A phenylalanine on a loop, next to a patch of helical surface, is the most distinctive residue of this site. The target is a PTS EIIA type-4 domain-containing protein from Bacillota, and the design is a 72-residue minibinder.

Target sequence: MAKLNIIVATHGKFGEELVKSAEMIIGPMQNIYNLSLLPEKSFEDFYQEARAIFLEIEGPTIGLVDLFGGTPSNVLTALTKQYEHKVLSGINLPLLIEVYMQGMNAESIDLEQVIQEGFTIFNESMILTNERLEM

Starting binder: MIYNVPLREYLEIMKEFFEGFLQVLDEIPEDDDEEIMTALKLFTEFTDEYFRKGPTDNNSPQMFIDYYEANR

Predicted structure:
């Protein structure tokens, strides 16, 4: 059974807390790797931490980052020169859960489909909850 | 890094500079970690300074490429 690796890279511990929140909803999660850009962490340390994750994992990998153009996003994108992962920005709770569940339920991992479904749930999960929903 | 600009404007400008960054990365050998890290540091420095001074009318991919070549 294929395993999808998910790297959550964010400014501060936002990604760590997002994973904890997801676990409240769907239970303990596996193959999640947090990269937190902390104020005291040097750029070099953050870059080497990101590289260290790729040295430890094998198989299909997706990065979920907070902000396009931020350091977490730029570092993971630059590393695609050396590794075959994909990177999506704008992580939120629905996106994290959807990507995880697709990686958990598949006989094989099709990253392009994971990304496509990620875009779908990202766009569909913003709902104006105090109004009647369209059918 | 978010400054005194609307987020949509930030993203539009960053897309242009990021295209320049990707072009720089394309020319760096994949096993040259030191130069990849240099390009990343220069990109961070360039974008931080650009938004700190306030956006101008000129925000093309070539702006970062020129900065990288001048400072690498």
């Amino acid at each position: 059974m294929a395993k999808l690796n998910i790297i959550v890279a964010t400014h501060g511990k936002f990604g760590e807390e997002l994973v904890k929140s997801a676990e409240m909803i769907i239970g303990p999660m596996q193959n999640i790797y947090n990269l937190s850009l902390l104020p005291e962490k040097s750029f070099e340390d953050f870059y080497q931490e990101a590289r260290a994750i790729f040295l430890e994992i094998e198989g299909p990998t997706i990065g979920l980052v907070d902000l396009f153009g931020g350091t977490p996003s730029n570092v993971l994108t630059a590393l695609t020169k050396q590794y075959e992962h994909k990177v999506l920005s704008g992580i939120n709770l629905p996106l994290l859960i959807e990507v995880y569940m697709q990686g958990m339920n598949a006989e094989s991992i099709d990253l392009e489909q994971v990304i496509q479904e990620g875009f779908t749930i990202f766009n569909e999960s913003m709902i104006l909850t105090n109004e009647r929903l369209e059918m | 890094m978010i400054y005194n600009v609307p987020l949509r404007e930030y993203l539009e400008i960053m897309k242009e500079f990021f295209e320049g960054f990707l072009q720089v990365l394309d020319e760096i050998p994949e096993d040259d970690d030191e130069e990849i890290m240099t390009a990343l540091k220069l990109f961070t420095e360039f974008t931080d300074e650009y938004f700190r001074k306030g956006p101008t009318d000129n925000n093309s991919p070539q702006m970062f490429i020129d900065y990288y070549e001048a400072n690498r």

All structures and binding changes here are computed predictions, and none has been measured.

At the start, the binder's first helix covers that phenylalanine, target Phe68, and runs toward target Lys81. The following loop hydrogen-bonds to target Lys81 and Gln82, and the second helix lies across target Phe43, Glu44 and Tyr47. Each mutant is built on the incumbent, the best binder so far.

## Mutant 1: F43Q

The binder has its own Phe43, in helix 2, resting against target Asn74. For binding to the target, F43Q is predicted to be detrimental. Glutamine only grazes Asn74, so the broad face of the ring probably supplies packing that a flexible amide cannot.

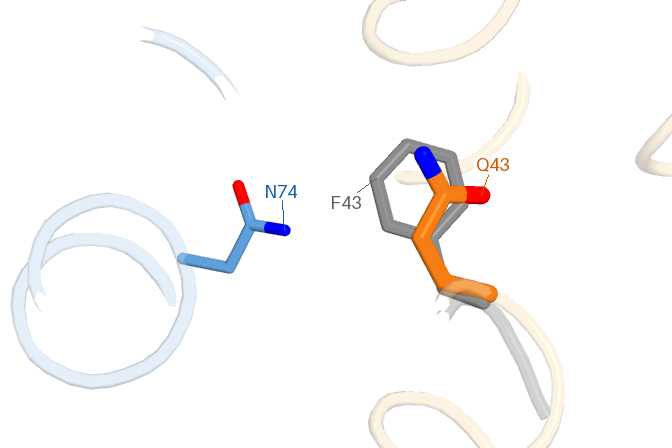
F43Q beside target Asn74, with the old side chain in gray, the new one in orange and the target in blue. Here and below, any dashes link polar atoms that lie close in one sampled model; the text follows the consensus of the predictions, so the two can differ.

## Mutant 2: P29Y and M37H

Binder Pro29, in the loop, brushes target Lys81, while Met37 in helix 2 lies against target Phe43, Glu44 and Tyr47. Predicted binding after both mutations is on par with the incumbent's. Tyr29 finds no lasting contact, and His37 keeps Tyr47 and hydrogen-bonds to Glu44. That bond may offset the contacts lost here and nearby. Neither mutation is kept.

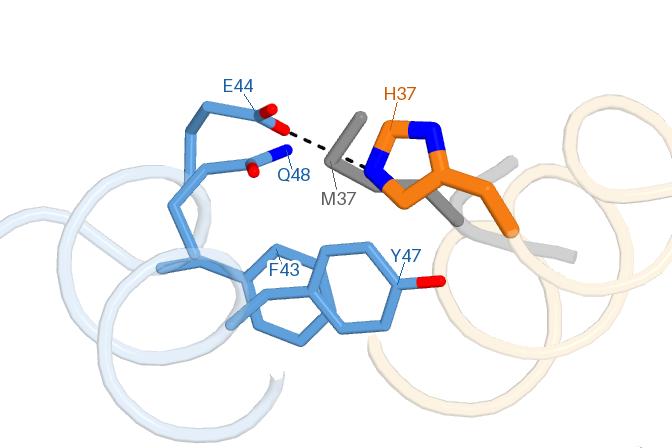
M37H with target Phe43, Glu44, Tyr47 and Gln48.

## Mutant 3: I36S and F43H

In helix 2, binder Ile36 leans on target Lys81, and binder Phe43 on target Asn74. Introducing I36S and F43H lowers the predicted affinity. Ser36 merely skims target Tyr47, and His43 hardly reaches Asn74. Lost hydrophobic packing is a likely cause, consistent with F43Q, though each mutation's share is unknown.

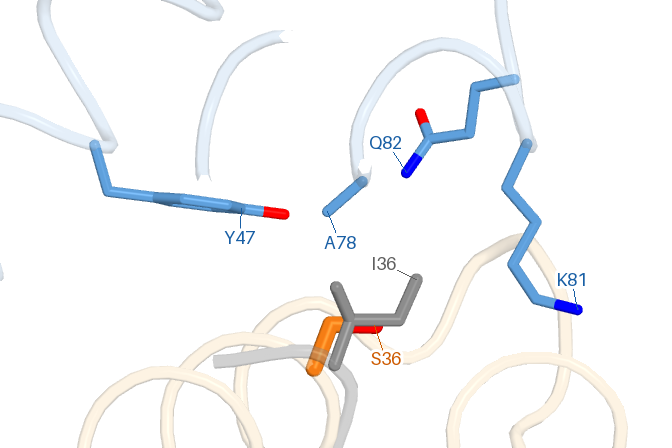
I36S with target Tyr47, Ala78, Lys81 and Gln82.

## Mutant 4: E30S

Glu30, in the binder's loop, makes a backbone hydrogen bond to target Gln82. The E30S variant is expected to bind as strongly as the incumbent, which stays. Serine makes the same bond, presumably because a main-chain interaction does not need the glutamate side chain.

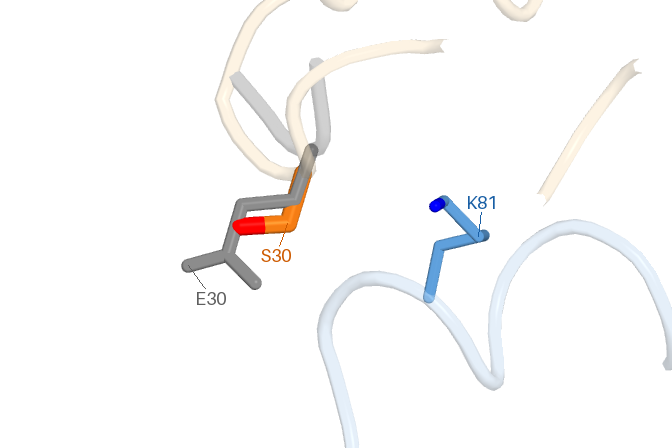
E30S near target Lys81.

## Mutant 5: F18H and E30D

Binder Phe18, in helix 1, contacts target Phe68, Asn74 and Thr77, and Glu30 has its backbone bond to target Gln82. For binding to the target, the pair is computed to be beneficial, making this the new incumbent.

His18 keeps Phe68 and Thr77, while binder Phe21 takes up Asn74. Asp30 retains the backbone bond and adds packing and a salt bridge with target Lys81, suggesting that the shorter acid places its charge better. Binder Tyr10 also gains a hydrogen bond to the Phe68 backbone, although binder Lys41 loses its salt bridge to target Glu44. Neither mutation can be credited alone.

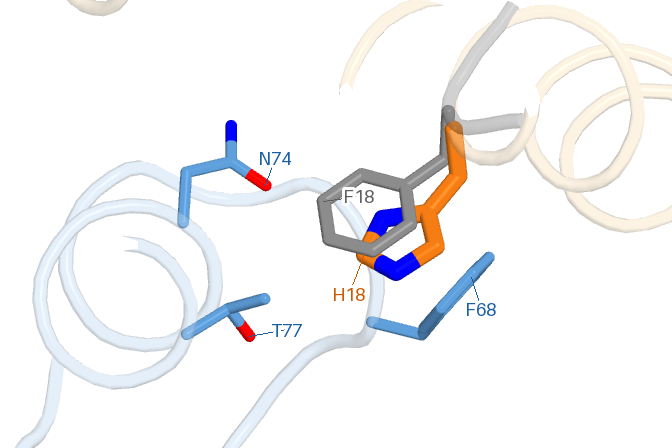
F18H with target Phe68, Asn74 and Thr77.

## Mutant 6: D33G

Binder Asp33, early in helix 2, now forms a salt bridge with target Arg51 and a hydrogen bond with target Gln82. Modelled binding after D33G matches the incumbent's. Glycine gives up both, and binder Ile36 shifts from target Tyr47 to Gln82. These polar links may be worth little overall, as often happens when water competes for them.

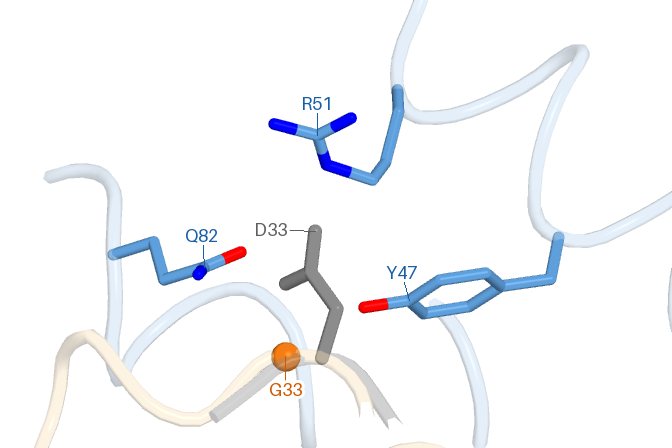
D33G with target Tyr47, Arg51 and Gln82.

## Mutant 7: K41Y

Binder Lys41, in helix 2, lies against target Phe43. Introducing K41Y leaves the predicted affinity about where it was. Tyrosine touches the same ring, apparently doing no more for it than lysine's hydrocarbon stem does.

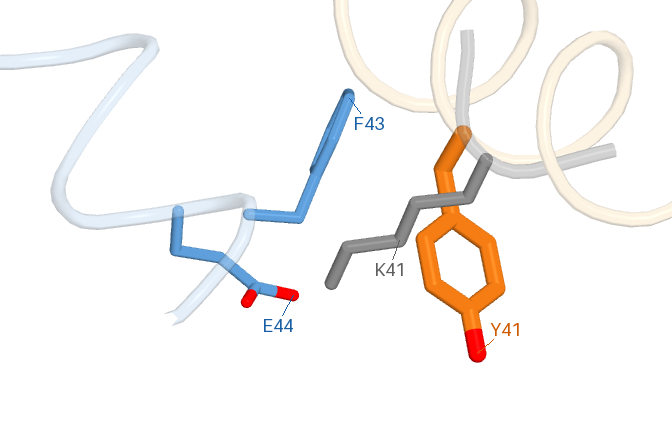
K41Y with target Phe43 and Glu44.

## Mutant 8: F21S

Binder Phe21, in helix 1, covers target Asn74. The F21S variant is predicted to bind about as strongly as the incumbent. Serine has no persistent target contact, and binder His18 lets go of target Thr77. The contacts do not explain why these losses are tolerated.

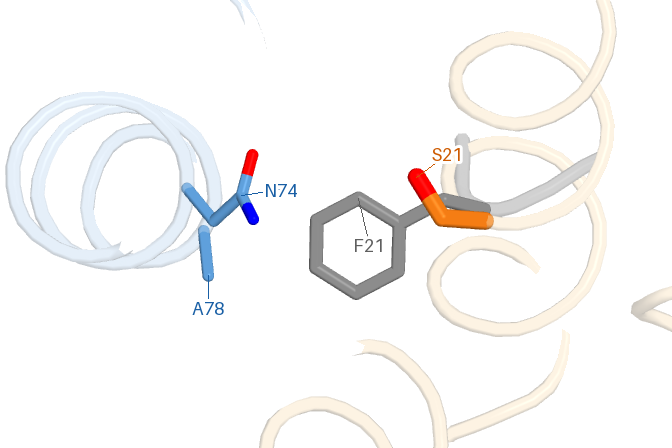
F21S with target Asn74 and Ala78.

## Mutant 9: K41W

Binder Lys41, still against target Phe43, now becomes tryptophan. The predicted effect on binding is neutral. Trp41 meets the same partner, so with lysine, tyrosine and tryptophan all comparable, extra aromatic surface seems to buy nothing here.

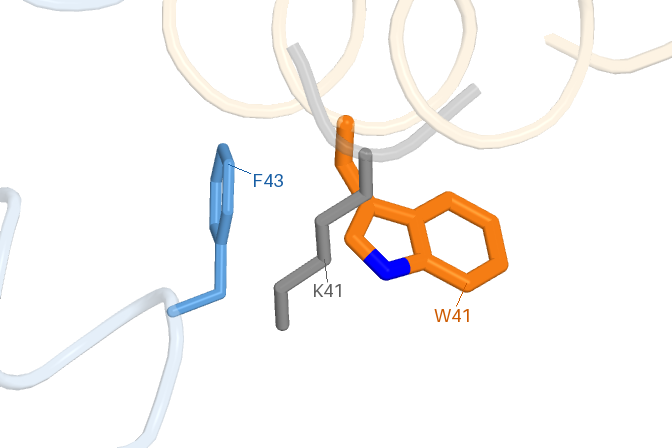
K41W beside target Phe43.

## Mutant 10: D31N

Asp31, in the binder's loop, has only a glancing contact with target Gln82. Computed binding after D31N is level with the incumbent's. Asparagine is just as peripheral, which suggests that this negative charge matters little.

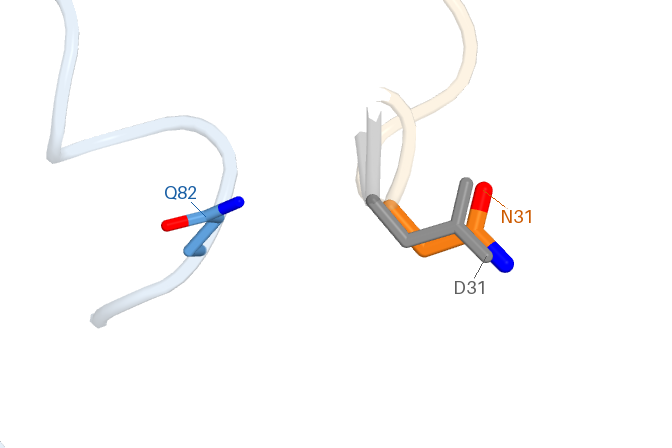
D31N beside target Gln82.

## Mutant 11: K15V and L25V

In helix 1, binder Lys15 rests on target Phe68, while Leu25 contacts target Ala78 and Lys81 and makes a backbone hydrogen bond to the latter. Introducing both valines reduces the expected affinity.

Val15 still touches Phe68, and Val25 keeps Lys81 but misses Ala78. Binder Tyr10, His18 and Asp33 also lose contacts. Valine's short reach and modest helix propensity could both contribute, at either position.

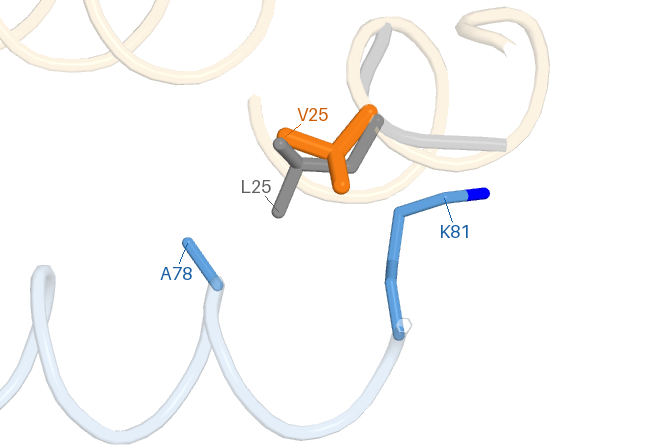
L25V with target Ala78 and Lys81.

## Mutant 12: D31P and D33V

Binder Asp31 grazes target Gln82, and Asp33 bonds with target Arg51 and Gln82. The double mutant is predicted to bind less strongly. Pro31 stays peripheral and Val33 settles against target Tyr47 and Arg51. Target Lys81 loses its backbone bond from binder Ile28 and its salt bridge with Asp30, pairing with binder Asp26 instead. A rearranged loop is a plausible cause.

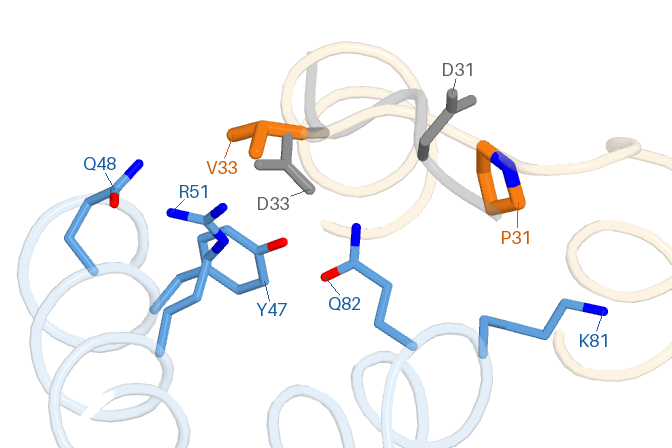
D31P and D33V with target Tyr47, Arg51, Lys81 and Gln82.

## Mutant 13: I28L and D33V

Binder Ile28 makes that backbone bond to target Lys81, and Asp33 again starts out linked to target Arg51 and Gln82. For binding, this pair is modelled as neutral. Leu28 preserves the bond, Val33 touches target Tyr47, and binder Lys41 regains its salt bridge to target Glu44. Since Val33 is tolerated here, the conformationally restricted proline is the likelier culprit in mutant 12, though it is never tested alone.

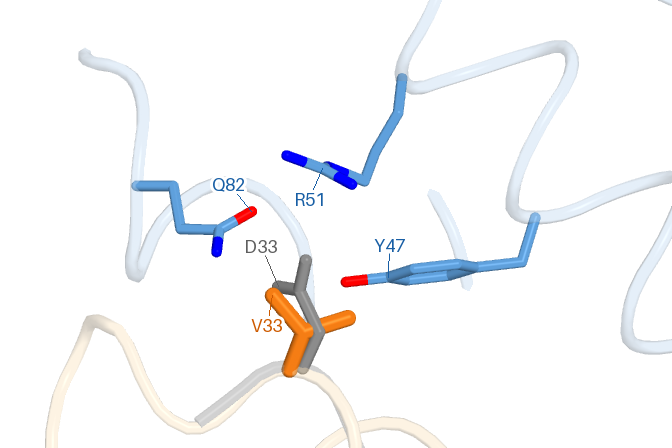
D33V with target Tyr47, Arg51 and Gln82.

## Mutant 14: M14Q and T44D

Binder Met14, in helix 1, lies over target Phe68 and Gly69, while Thr44 in helix 2 skims target Phe43 and Thr71. Predicted binding after both mutations is similar to the incumbent's. Gln14 keeps Phe68 and hydrogen-bonds to the Gly69 backbone, and Asp44 bonds to Thr71. Binder Tyr10 and Asp33 lose hydrogen bonds, so gains and losses may cancel. Mutant 5 remains the incumbent.

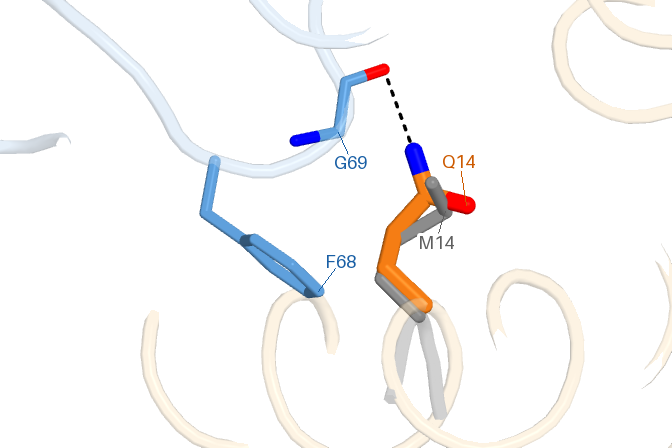
M14Q with target Phe68 and Gly69.

## Mutant 15: Y3I

Tyr3, in the binder's N-terminal loop, has no stable contact with the target. Introducing Y3I raises the predicted affinity, and the mutation is carried forward. Ile3 just brushes target Leu67, and the salt bridge from binder Lys41 to target Glu44 returns. That bridge also returns in neutral mutant 13, so the contacts do not fully explain the gain.

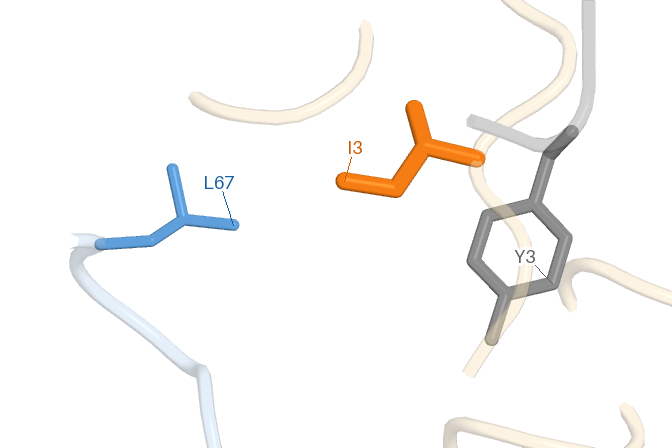
Y3I near target Leu67.

## Mutant 16: L40A

Binder Leu40, in helix 2, sits among target Phe43, Tyr47, Asn74, Val75 and Ala78. The L40A variant is expected to bind more strongly and becomes the incumbent.

Alanine touches only target Phe43, but other binder residues gain packing: Phe21 against target Thr77, Ile36 against target Ala78 and Thr44 against target Phe43, which binder Met37 releases. Leucine may have acted as a spacer, with alanine letting both helices settle onto the target. A well-connected side chain is not necessarily the best fit.

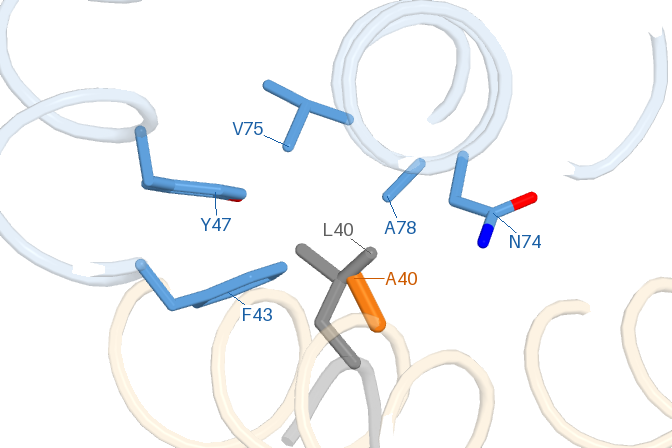
L40A with target Phe43, Tyr47, Asn74, Val75 and Ala78.

## Mutant 17: M14W

Binder Met14 still covers target Phe68 and Gly69. For binding to the target, M14W is predicted to be detrimental. Tryptophan has the same partners, so contacts alone give no explanation. Given that glutamine is tolerated in mutant 14, this loop may suit a slim, flexible side chain better than a bulky ring.

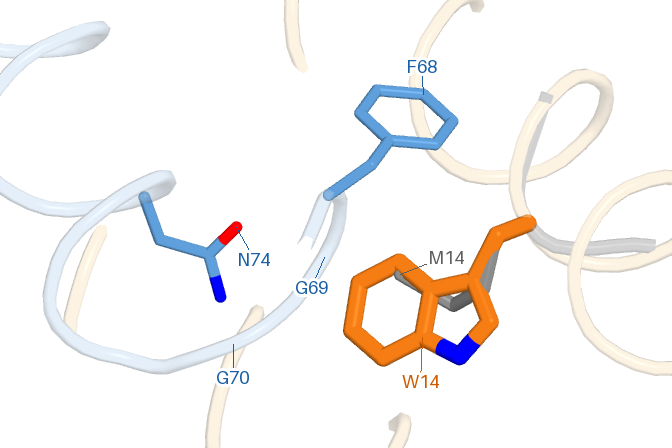
M14W with target Phe68, Gly69, Gly70 and Asn74.

## What this target wants

The best design is mutant 16, which carries Y3I, F18H, E30D and L40A. Its predicted binding is far better than the starting binder's, and its interface is modelled with confidence.

Final binder: MIINVPLREYLEIMKEFHEGFLQVLDEIPDDDDEEIMTAAKLFTEFTDEYFRKGPTDNNSPQMFIDYYEANR

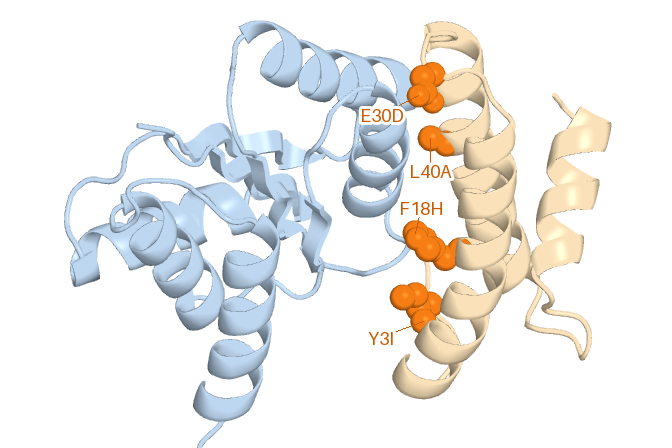
The final complex, with the target in pale blue, the binder in pale orange and side chains that differ from the start as orange spheres.

Around target Phe68, the predictions favor a cradle of binder Tyr10, Leu11, Met14, Lys15 and His18, with a slender side chain at 14 and isoleucine over tyrosine at 3. Against the target's helices, they favor hydrophobic binder residues, namely Leu25, Ile36 and Phe43, together with a small alanine at 40. The evidence for 25 and 36 comes only from double mutants.

At target Lys81 and Gln82, the preferred binder loop makes backbone hydrogen bonds from positions 28 and 30 and a salt bridge from Asp30, whose benefit is seen only alongside His18. Binder positions 21, 33 and 41 look more forgiving.

In the binder, the predictions argue against polar replacements for Phe43, tryptophan at 14, paired valines at 15 and 25, and probably proline at 31.